# Shaping a minibinder against an Algoriphagus peroxiredoxin

The target is a peroxiredoxin from Algoriphagus, or possibly one domain of it. Its binding site combines a leucine- and tyrosine-rich helical face with neighboring aromatic and charged residues.

Target sequence: MELLKEKPGLELQHLYGKYGELEKALYDPNEPYKKYRRDPELRPKIGENFPEFVFKTIEGEEFGKDQLNEKWVLIHFNHLTQFIKKPVWDKLYLDLQKAKKNYSIECFSLFAYEEDLKTSFGEYQPIIHLVNNGRGFFERYHIIKSPTSVLINPDGLVIQYYFESEAIEFLPFLETQEKHHLNQPN

Starting binder, 66 residues in three helices: SRKELFDIAMALLFQFAETGEEPTPKSIIRRAYKYIKEKFGKRRLTEDELVELLDIVFEILDILNQ

This is the structural model for those sequences.
Amino acid sequence: MELLKEKPGLELQHLYGKYGELEKALYDPNEPYKKYRRDPELRPKIGENFPEFVFKTIEGEEFGKDQLNEKWVLIHFNHLTQFIKKPVWDKLYLDLQKAKKNYSIECFSLFAYEEDLKTSFGEYQPIIHLVNNGRGFFERYHIIKSPTSVLINPDGLVIQYYFESEAIEFLPFLETQEKHHLNQPN
Amino acid sequence: SRKELFDIAMALLFQFAETGEEPTPKSIIRRAYKYIKEKFGKRRLTEDELVELLDIVFEILDILNQ
């Protein structure tokens, strides 16, 4: 983005003139932890239908939520590659490989900002799909913490969230839902 | 605090305006580390603070492009 490029003096005066307006838009002293356009109370809740999406991977493939009907979906929201912990990703990769033996599941790791994902994380594809420039999805789904993961069942319902350093223990939910389907009481 | 991060974001945007450099994730991070070291000495941004700072910078740019 080249917002401030052509006339540095005029652009600087523009920023100065907007300081109070920008502060008012982005900071509420009565709610100092609230993010612009993000409210954790508006995040899709456990048991609710997860809203529509279309993810475009770094390999150019598109996945719409309607195309993922009858599949489990794990969305793994990340902000910056420099904070990724390899052991966490290695475990996620292995657990997804295990899950794919008995369940139809797709995993998307979204990164908020444009980065070179293929060099650092290409080895996890296609088990973990990589999506760049995902900041709009963080805003749309009100994702505040990084990382955040959400597990969505084949009916499109939110099953669980995992925040920050929480282990992404999704496998028991897959096993439990299959057990409930087979043994569901009347 | 978010107020402190907002003030840092504005300071970085003034630097981009003055120099003509494009604000990108990489250039913002580089200038953020430099700014914090110069203003606060050995203080470092936490992971959460850096992520929030980037969000604030791009939120400001989104507003300015409206």

All structures here are predicted, and effects on binding are judged from those models rather than measured. Each variant is built on the best design so far, called the working design, and compared with it. Replacements always refer to the binder.

## Variant 1: K3R, A17L, D55F, L64D

In binder helix 1, Lys3 pairs with target Glu23, and Ala17 touches target Leu12. In helix 3, Asp55 forms salt bridges with target Lys35 and Arg38, while Leu64 only grazes the target. Would these replacements make the complex more or less stable?

Prediction: Less stable.

The model cannot place this binder reliably, so its contacts are unknown. Removing an acid beside two basic residues is one plausible cause. The starting binder remains the working design.

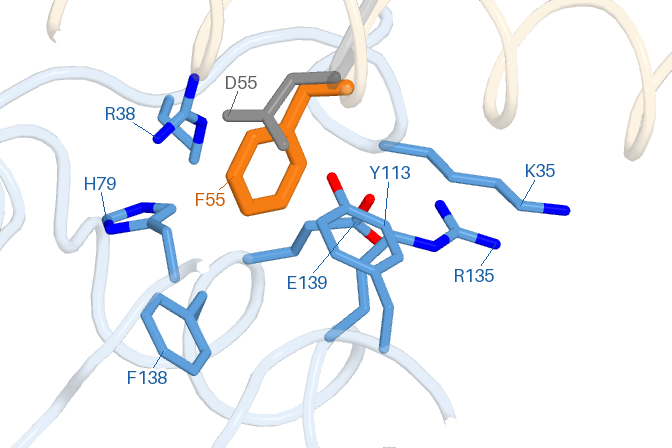
D55F near target Lys35, Arg38 and Tyr113, with the old side chain gray, the new one orange and target residues blue. Only one of the repeated predictions is pictured each time, with dashes for its possible hydrogen bonds; only those that persist from model to model count as bonds in the text.

## Variant 2: E47K, D48E

Early in binder helix 3, Glu47 rests against target Phe83, and Asp48 lies near the similarly charged target Glu164. Is this version expected to improve binding?

Prediction: No, binding declines.

No dependable binding arrangement emerges. The charge reversal at 47 is the more drastic change, but its effect is not isolated. Neither replacement is kept.

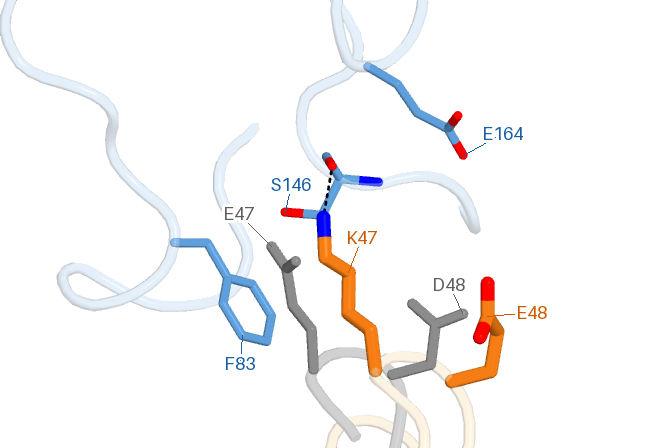
E47K and D48E with target Phe83, Ser146 and Glu164.

## Variant 3: K3R, T46S, V51I, E59D

Binder Lys3 contacts target Glu23 and Tyr27, while loop residue Thr46 has no steady partner. In helix 3, Val51 meets target His79 and Phe83, and Glu59 meets target Leu26 and Tyr36. Is this variant a stronger binder in the model?

Prediction: Yes, stronger.

Arg3 preserves the salt bridge to Glu23, and Ile51 brings an extra carbon to the same aromatic partners. Asp59 gains a salt bridge with target Arg135, despite lying near target Glu139, so the shorter acid may position its charge better. All four replacements carry forward.

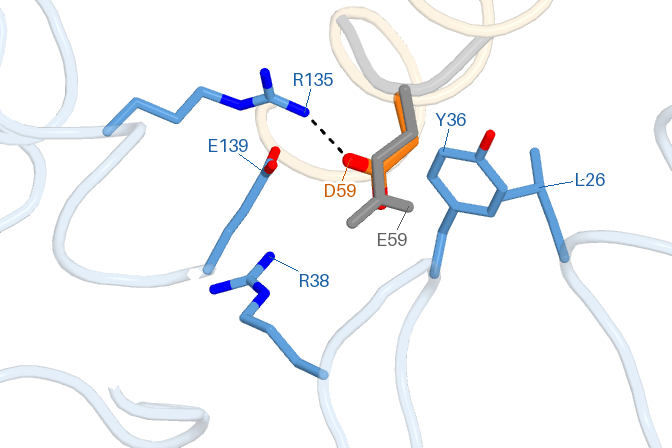
E59D among target Leu26, Tyr36, Arg135 and Glu139.

## Variant 4: M10I, F14H

In binder helix 1, Met10 touches target Leu15, Tyr19 and Leu22, and Phe14 covers target Leu12, Leu15, Tyr16 and Tyr19. Do these replacements damage predicted binding?

Prediction: They do; binding suffers.

Ile10 trades Leu22 for Tyr16, while His14 retains only Tyr16. A smaller, more polar ring probably covers this hydrophobic face less well. The working design stays unchanged.

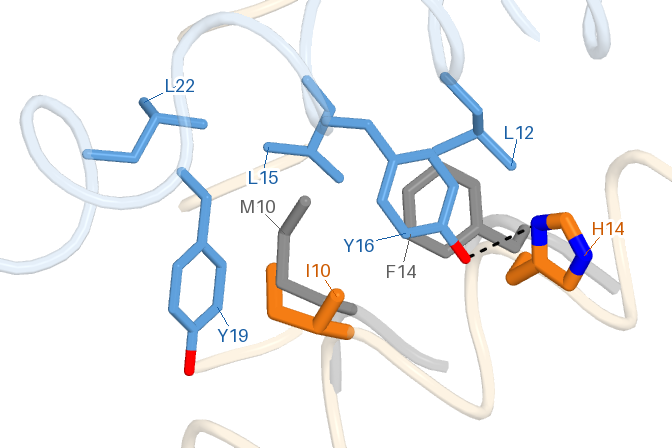
M10I and F14H against target Leu12, Leu15, Tyr16, Tyr19 and Leu22.

## Variant 5: R2N, E22K, P25A, L50I

Binder Arg2, Pro25 and Leu50, one in each helix, touch target Tyr27, Tyr113 and Phe83, respectively. Binder loop residue Glu22 makes no lasting contact. Does this set improve, impair or maintain binding?

Prediction: It likely improves binding.

Asn2 and Ile50 keep those partners, and Lys22 stays unengaged. Ala25 adds target Leu80, and binder Glu52 gains a salt bridge with target Lys35. Removing proline may let helix 2 settle differently, though the credit cannot be divided. All four join the working design.

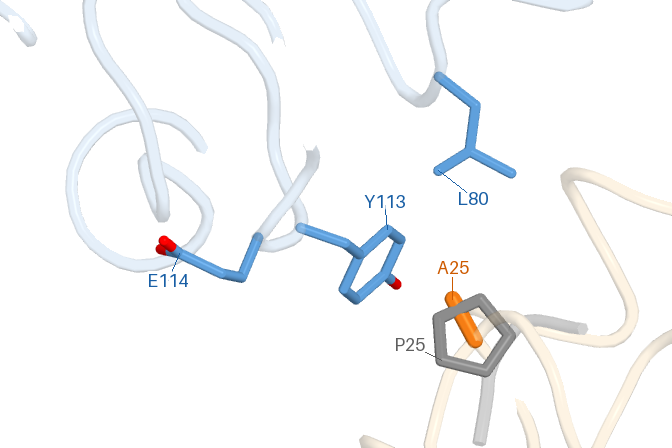
P25A beside target Leu80, Tyr113 and Glu114.

## Variant 6: I36A, I50L

Binder Ile36, in helix 2, has no regular target partner. Ile50, which returns to leucine here, leans on target Phe83. What binding outcome is expected?

Prediction: Likely improved over the working design.

Ala36 remains out of steady contact and Leu50 still meets Phe83, so the contacts do not explain the gain. Both are kept.

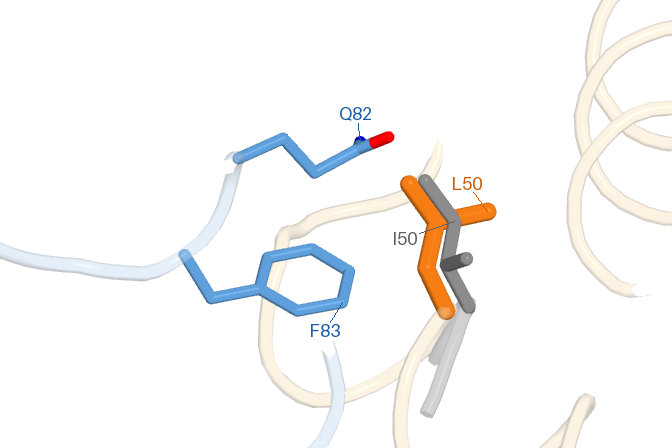
I50L beside target Gln82 and Phe83.

## Variant 7: F58Y, D62E

In binder helix 3, Phe58 lies against target Tyr113 and Arg135. Asp62 pairs with that arginine and touches target Tyr36. Would the complex become more or less stable?

Prediction: Much less stable.

Tyr58 keeps the same partners, while Glu62 holds the salt bridge but leaves Tyr36. Binder Glu52 and Asp55 both lose their bridges to target Lys35, suggesting that these small additions disturb charge pairing along the helix. Both replacements are dropped.

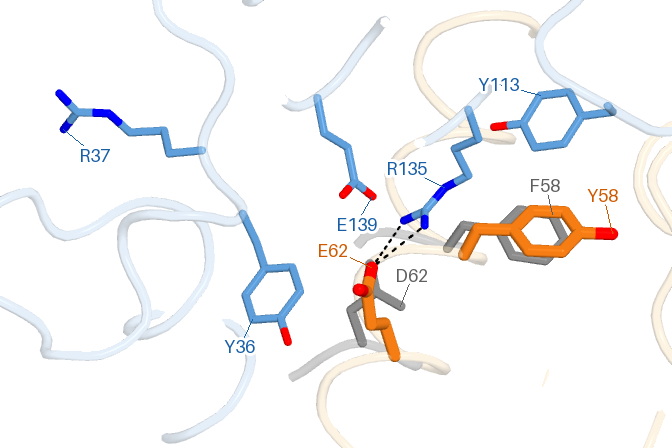
F58Y and D62E with target Tyr36, Tyr113, Arg135 and Glu139.

## Variant 8: G20E, A25V, E47K, F58Y

Binder Gly20 sits in a loop without steady contacts, and Ala25 touches target Leu80 and Tyr113. Glu47 meets target Phe83 and pairs with target Lys85, while Phe58 contacts target Tyr113 and Arg135. Does modelled binding improve?

Prediction: No, it declines.

Glu20 finds no partner, Val25 loses Leu80, and Tyr58 loses a backbone hydrogen bond to Arg135. Lys47 exchanges its salt bridge for a hydrogen bond to the backbone of target Ser146. The bridges to target Lys35 also disappear, so lost charge pairing may be responsible. Nothing carries forward.

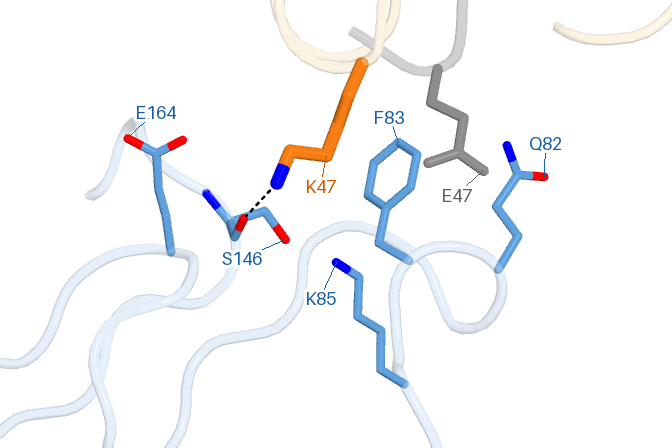
E47K near target Phe83, Lys85 and Ser146.

## Variant 9: N2H, I63K

Binder Asn2 touches target Tyr27. Ile63, late in helix 3, nestles among target Leu22, Leu26 and Tyr36. Is this variant predicted to bind more strongly?

Prediction: No, it is a far weaker binder.

His2 adds a backbone hydrogen bond to Tyr27, but Lys63 retains only Leu22. Putting a charge into this hydrophobic cluster is the likelier problem. The working design stands.

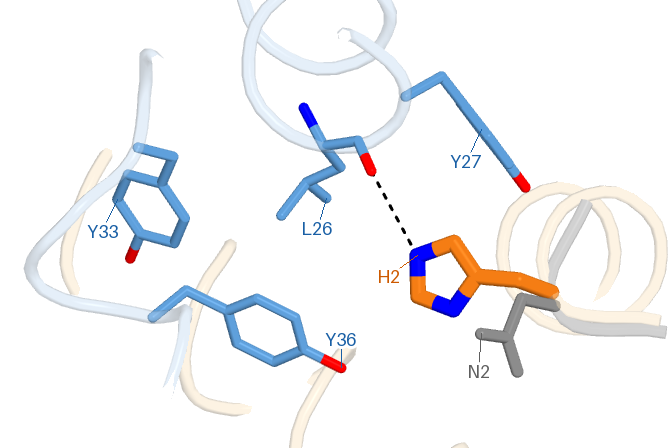
N2H near target Leu26, Tyr27, Tyr33 and Tyr36.

## Variant 10: E52N, D59N

In binder helix 3, Glu52 pairs with target Lys35. Asp59 pairs with target Arg135 and contacts target Leu26 and Tyr36. Does exchanging both acids for amides damage computed binding?

Prediction: It does; binding suffers greatly.

Asn52 disengages, and Asn59 offers Arg135 a hydrogen bond in place of the salt bridge. Binder Asp55 also loses Lys35. This basic patch appears to need negative charge, beyond simple polarity. Both acids stay.

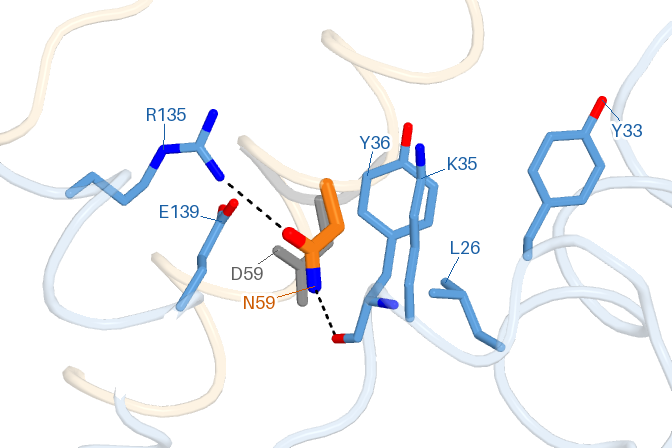
D59N with target Leu26, Lys35, Tyr36 and Arg135.

## Variant 11: M10K, D59Q

Binder Met10 rests on target Tyr19 and Leu22, while Asp59 bridges to target Arg135. Does this pair of replacements improve, impair or maintain binding?

Prediction: It likely impairs binding severely.

The binder shifts position. Lys10 keeps only Tyr19, Gln59 loses Arg135, and other helix 1 contacts fall away. Charging a hydrophobic position and neutralizing an acid could both contribute. Neither is adopted.

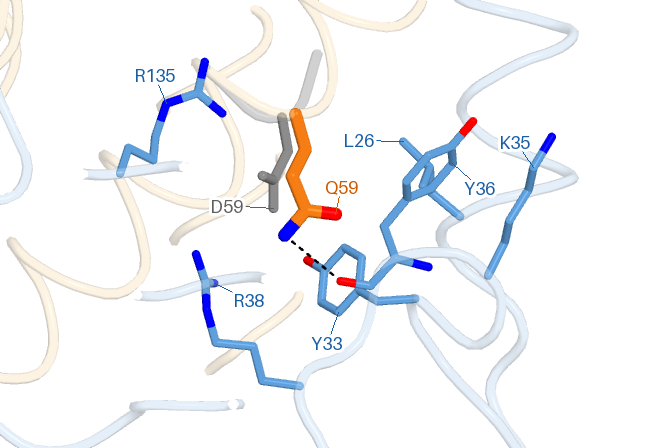
D59Q near target Leu26, Tyr36, Arg38 and Arg135.

## Variant 12: I51Y, L54M

In binder helix 3, Ile51 fits against target His79 and Phe83, and Leu54 against target Leu80 and Tyr113. How is binding expected to compare with the working design?

Prediction: Likely greatly impaired.

The binder's placement becomes too uncertain to read contacts. Tyrosine may be too bulky at 51, although methionine at 54 could also matter. Both are discarded.

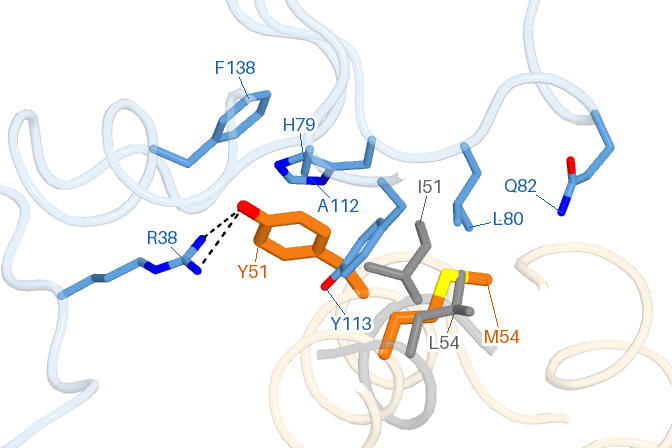
I51Y and L54M near target His79, Leu80 and Tyr113.

## Variant 13: F6M, I56L

Phe6, in binder helix 1, contacts target Tyr19, Leu22, Glu23 and Leu26. Ile56, in helix 3, only brushes target Leu26 and Tyr33. Would these replacements raise or lower the stability of the complex?

Prediction: The complex is more stable.

Met6 leaves Glu23 but keeps the other partners, Leu56 now packs against Leu26, and binder Arg3 reaches Tyr19. Flexible methionine and differently branched leucine may fit better around this target helix. Both enter the working design.

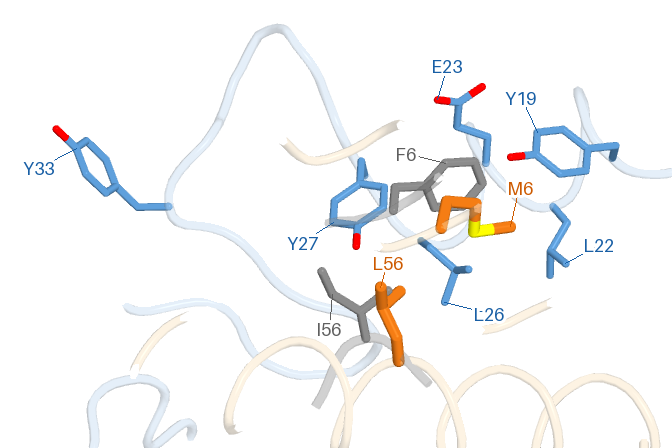
F6M and I56L around target Tyr19, Leu22, Glu23 and Leu26.

## Variant 14: E47Y, I51V, E52D, L61F

Along binder helix 3, Glu47 and Glu52 pair with target Lys85 and Lys35, respectively. Ile51 contacts target His79 and Phe83, and Leu61 hardly reaches target Met1. Is improved binding expected?

Prediction: No, binding declines sharply.

The binder moves on the target. Tyr47 gains target Leu80 and Ser146 but loses the salt bridge, and Val51 trades Phe83 for Leu80. Asp52 keeps Lys35, while Phe61 has no steady partner. The new contacts apparently fail to offset those lost, and none of the replacements is kept.

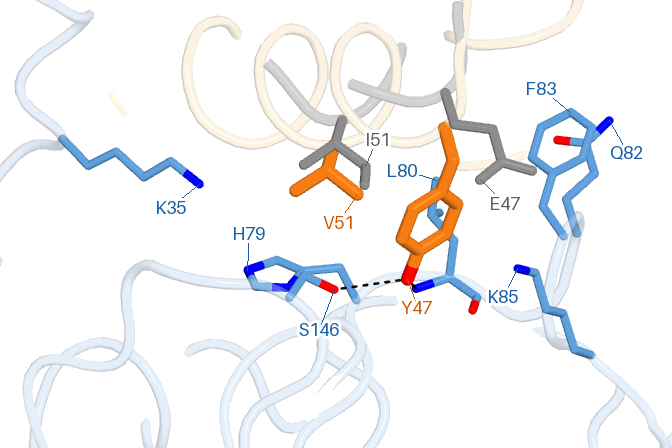
E47Y and I51V with target His79, Leu80, Phe83, Lys85 and Ser146.

## Variant 15: F16L, I51L

Phe16, in binder helix 1, skims target Leu4, while Ile51 sits against target His79 and Phe83. Is this variant modelled as a stronger binder?

Prediction: No, it is much weaker.

Leu16 makes no steady contact, and Leu51 adds target Ser146. Nearby, binder Asp55 loses its salt bridges to target Lys35 and Arg38. Altered branching at 51 may displace that acid, though F16L could also affect the binder's fold. The working design is retained.

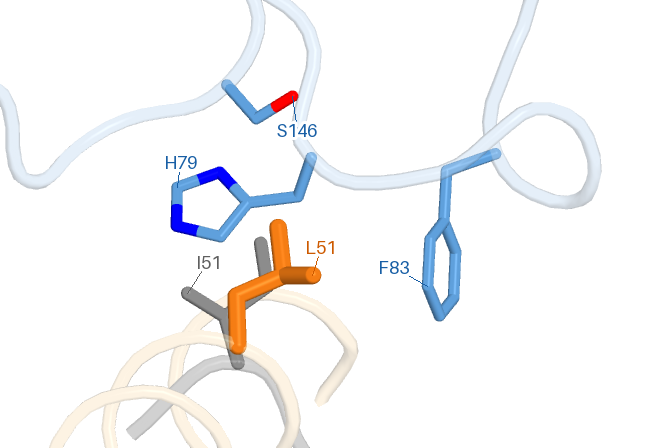
I51L beside target His79, Phe83 and Ser146.

## The final design and what this target wants

Variant 13 is the best overall, with a confidently modelled interface and far better predicted binding than the start. It carries R2N, K3R, F6M, E22K, P25A, I36A, T46S, V51I, I56L and E59D.

Final sequence: SNRELMDIAMALLFQFAETGEKPTAKSIIRRAYKYAKEKFGKRRLSEDELIELLDLVFDILDILNQ

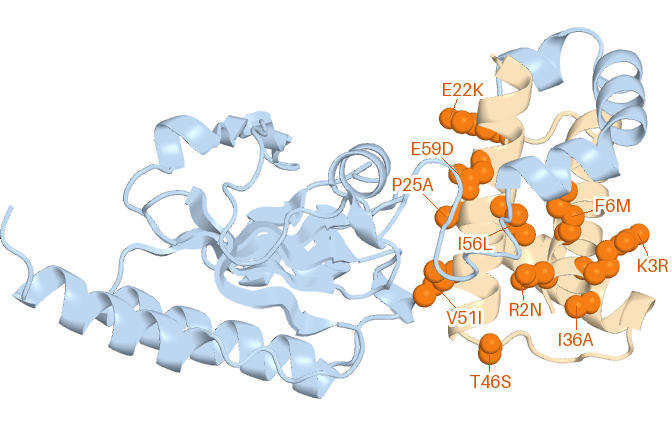
The final complex, with the target pale blue, the binder pale orange and side chains that differ from the start as orange spheres.

The predictions favor hydrophobic coverage of the target helix from Leu12 to Leu26, supplied by binder Met6, Met10, Phe14, Leu56, Ile60 and Ile63. A second patch, formed by target His79, Leu80, Phe83 and Tyr113, suits binder Ala25, Leu50, Ile51, Leu54 and Phe58. Shape seems especially important at 51, where every variant replacing isoleucine fares far worse.

They also favor acids facing the target's basic residues: binder Glu47 with Lys85, Glu52 with Lys35, Asp55 with Lys35 and Arg38, and Asp59 and Asp62 with Arg135.

The predictions argue against neutralizing or reversing the acids at binder positions 47, 52, 55 and 59, placing lysine at 10 or 63, or using a more polar ring at 14 or 58. Because replacements come in groups, these individual preferences remain inferences. Even conservative changes deserve caution when they cost salt bridges to target Lys35.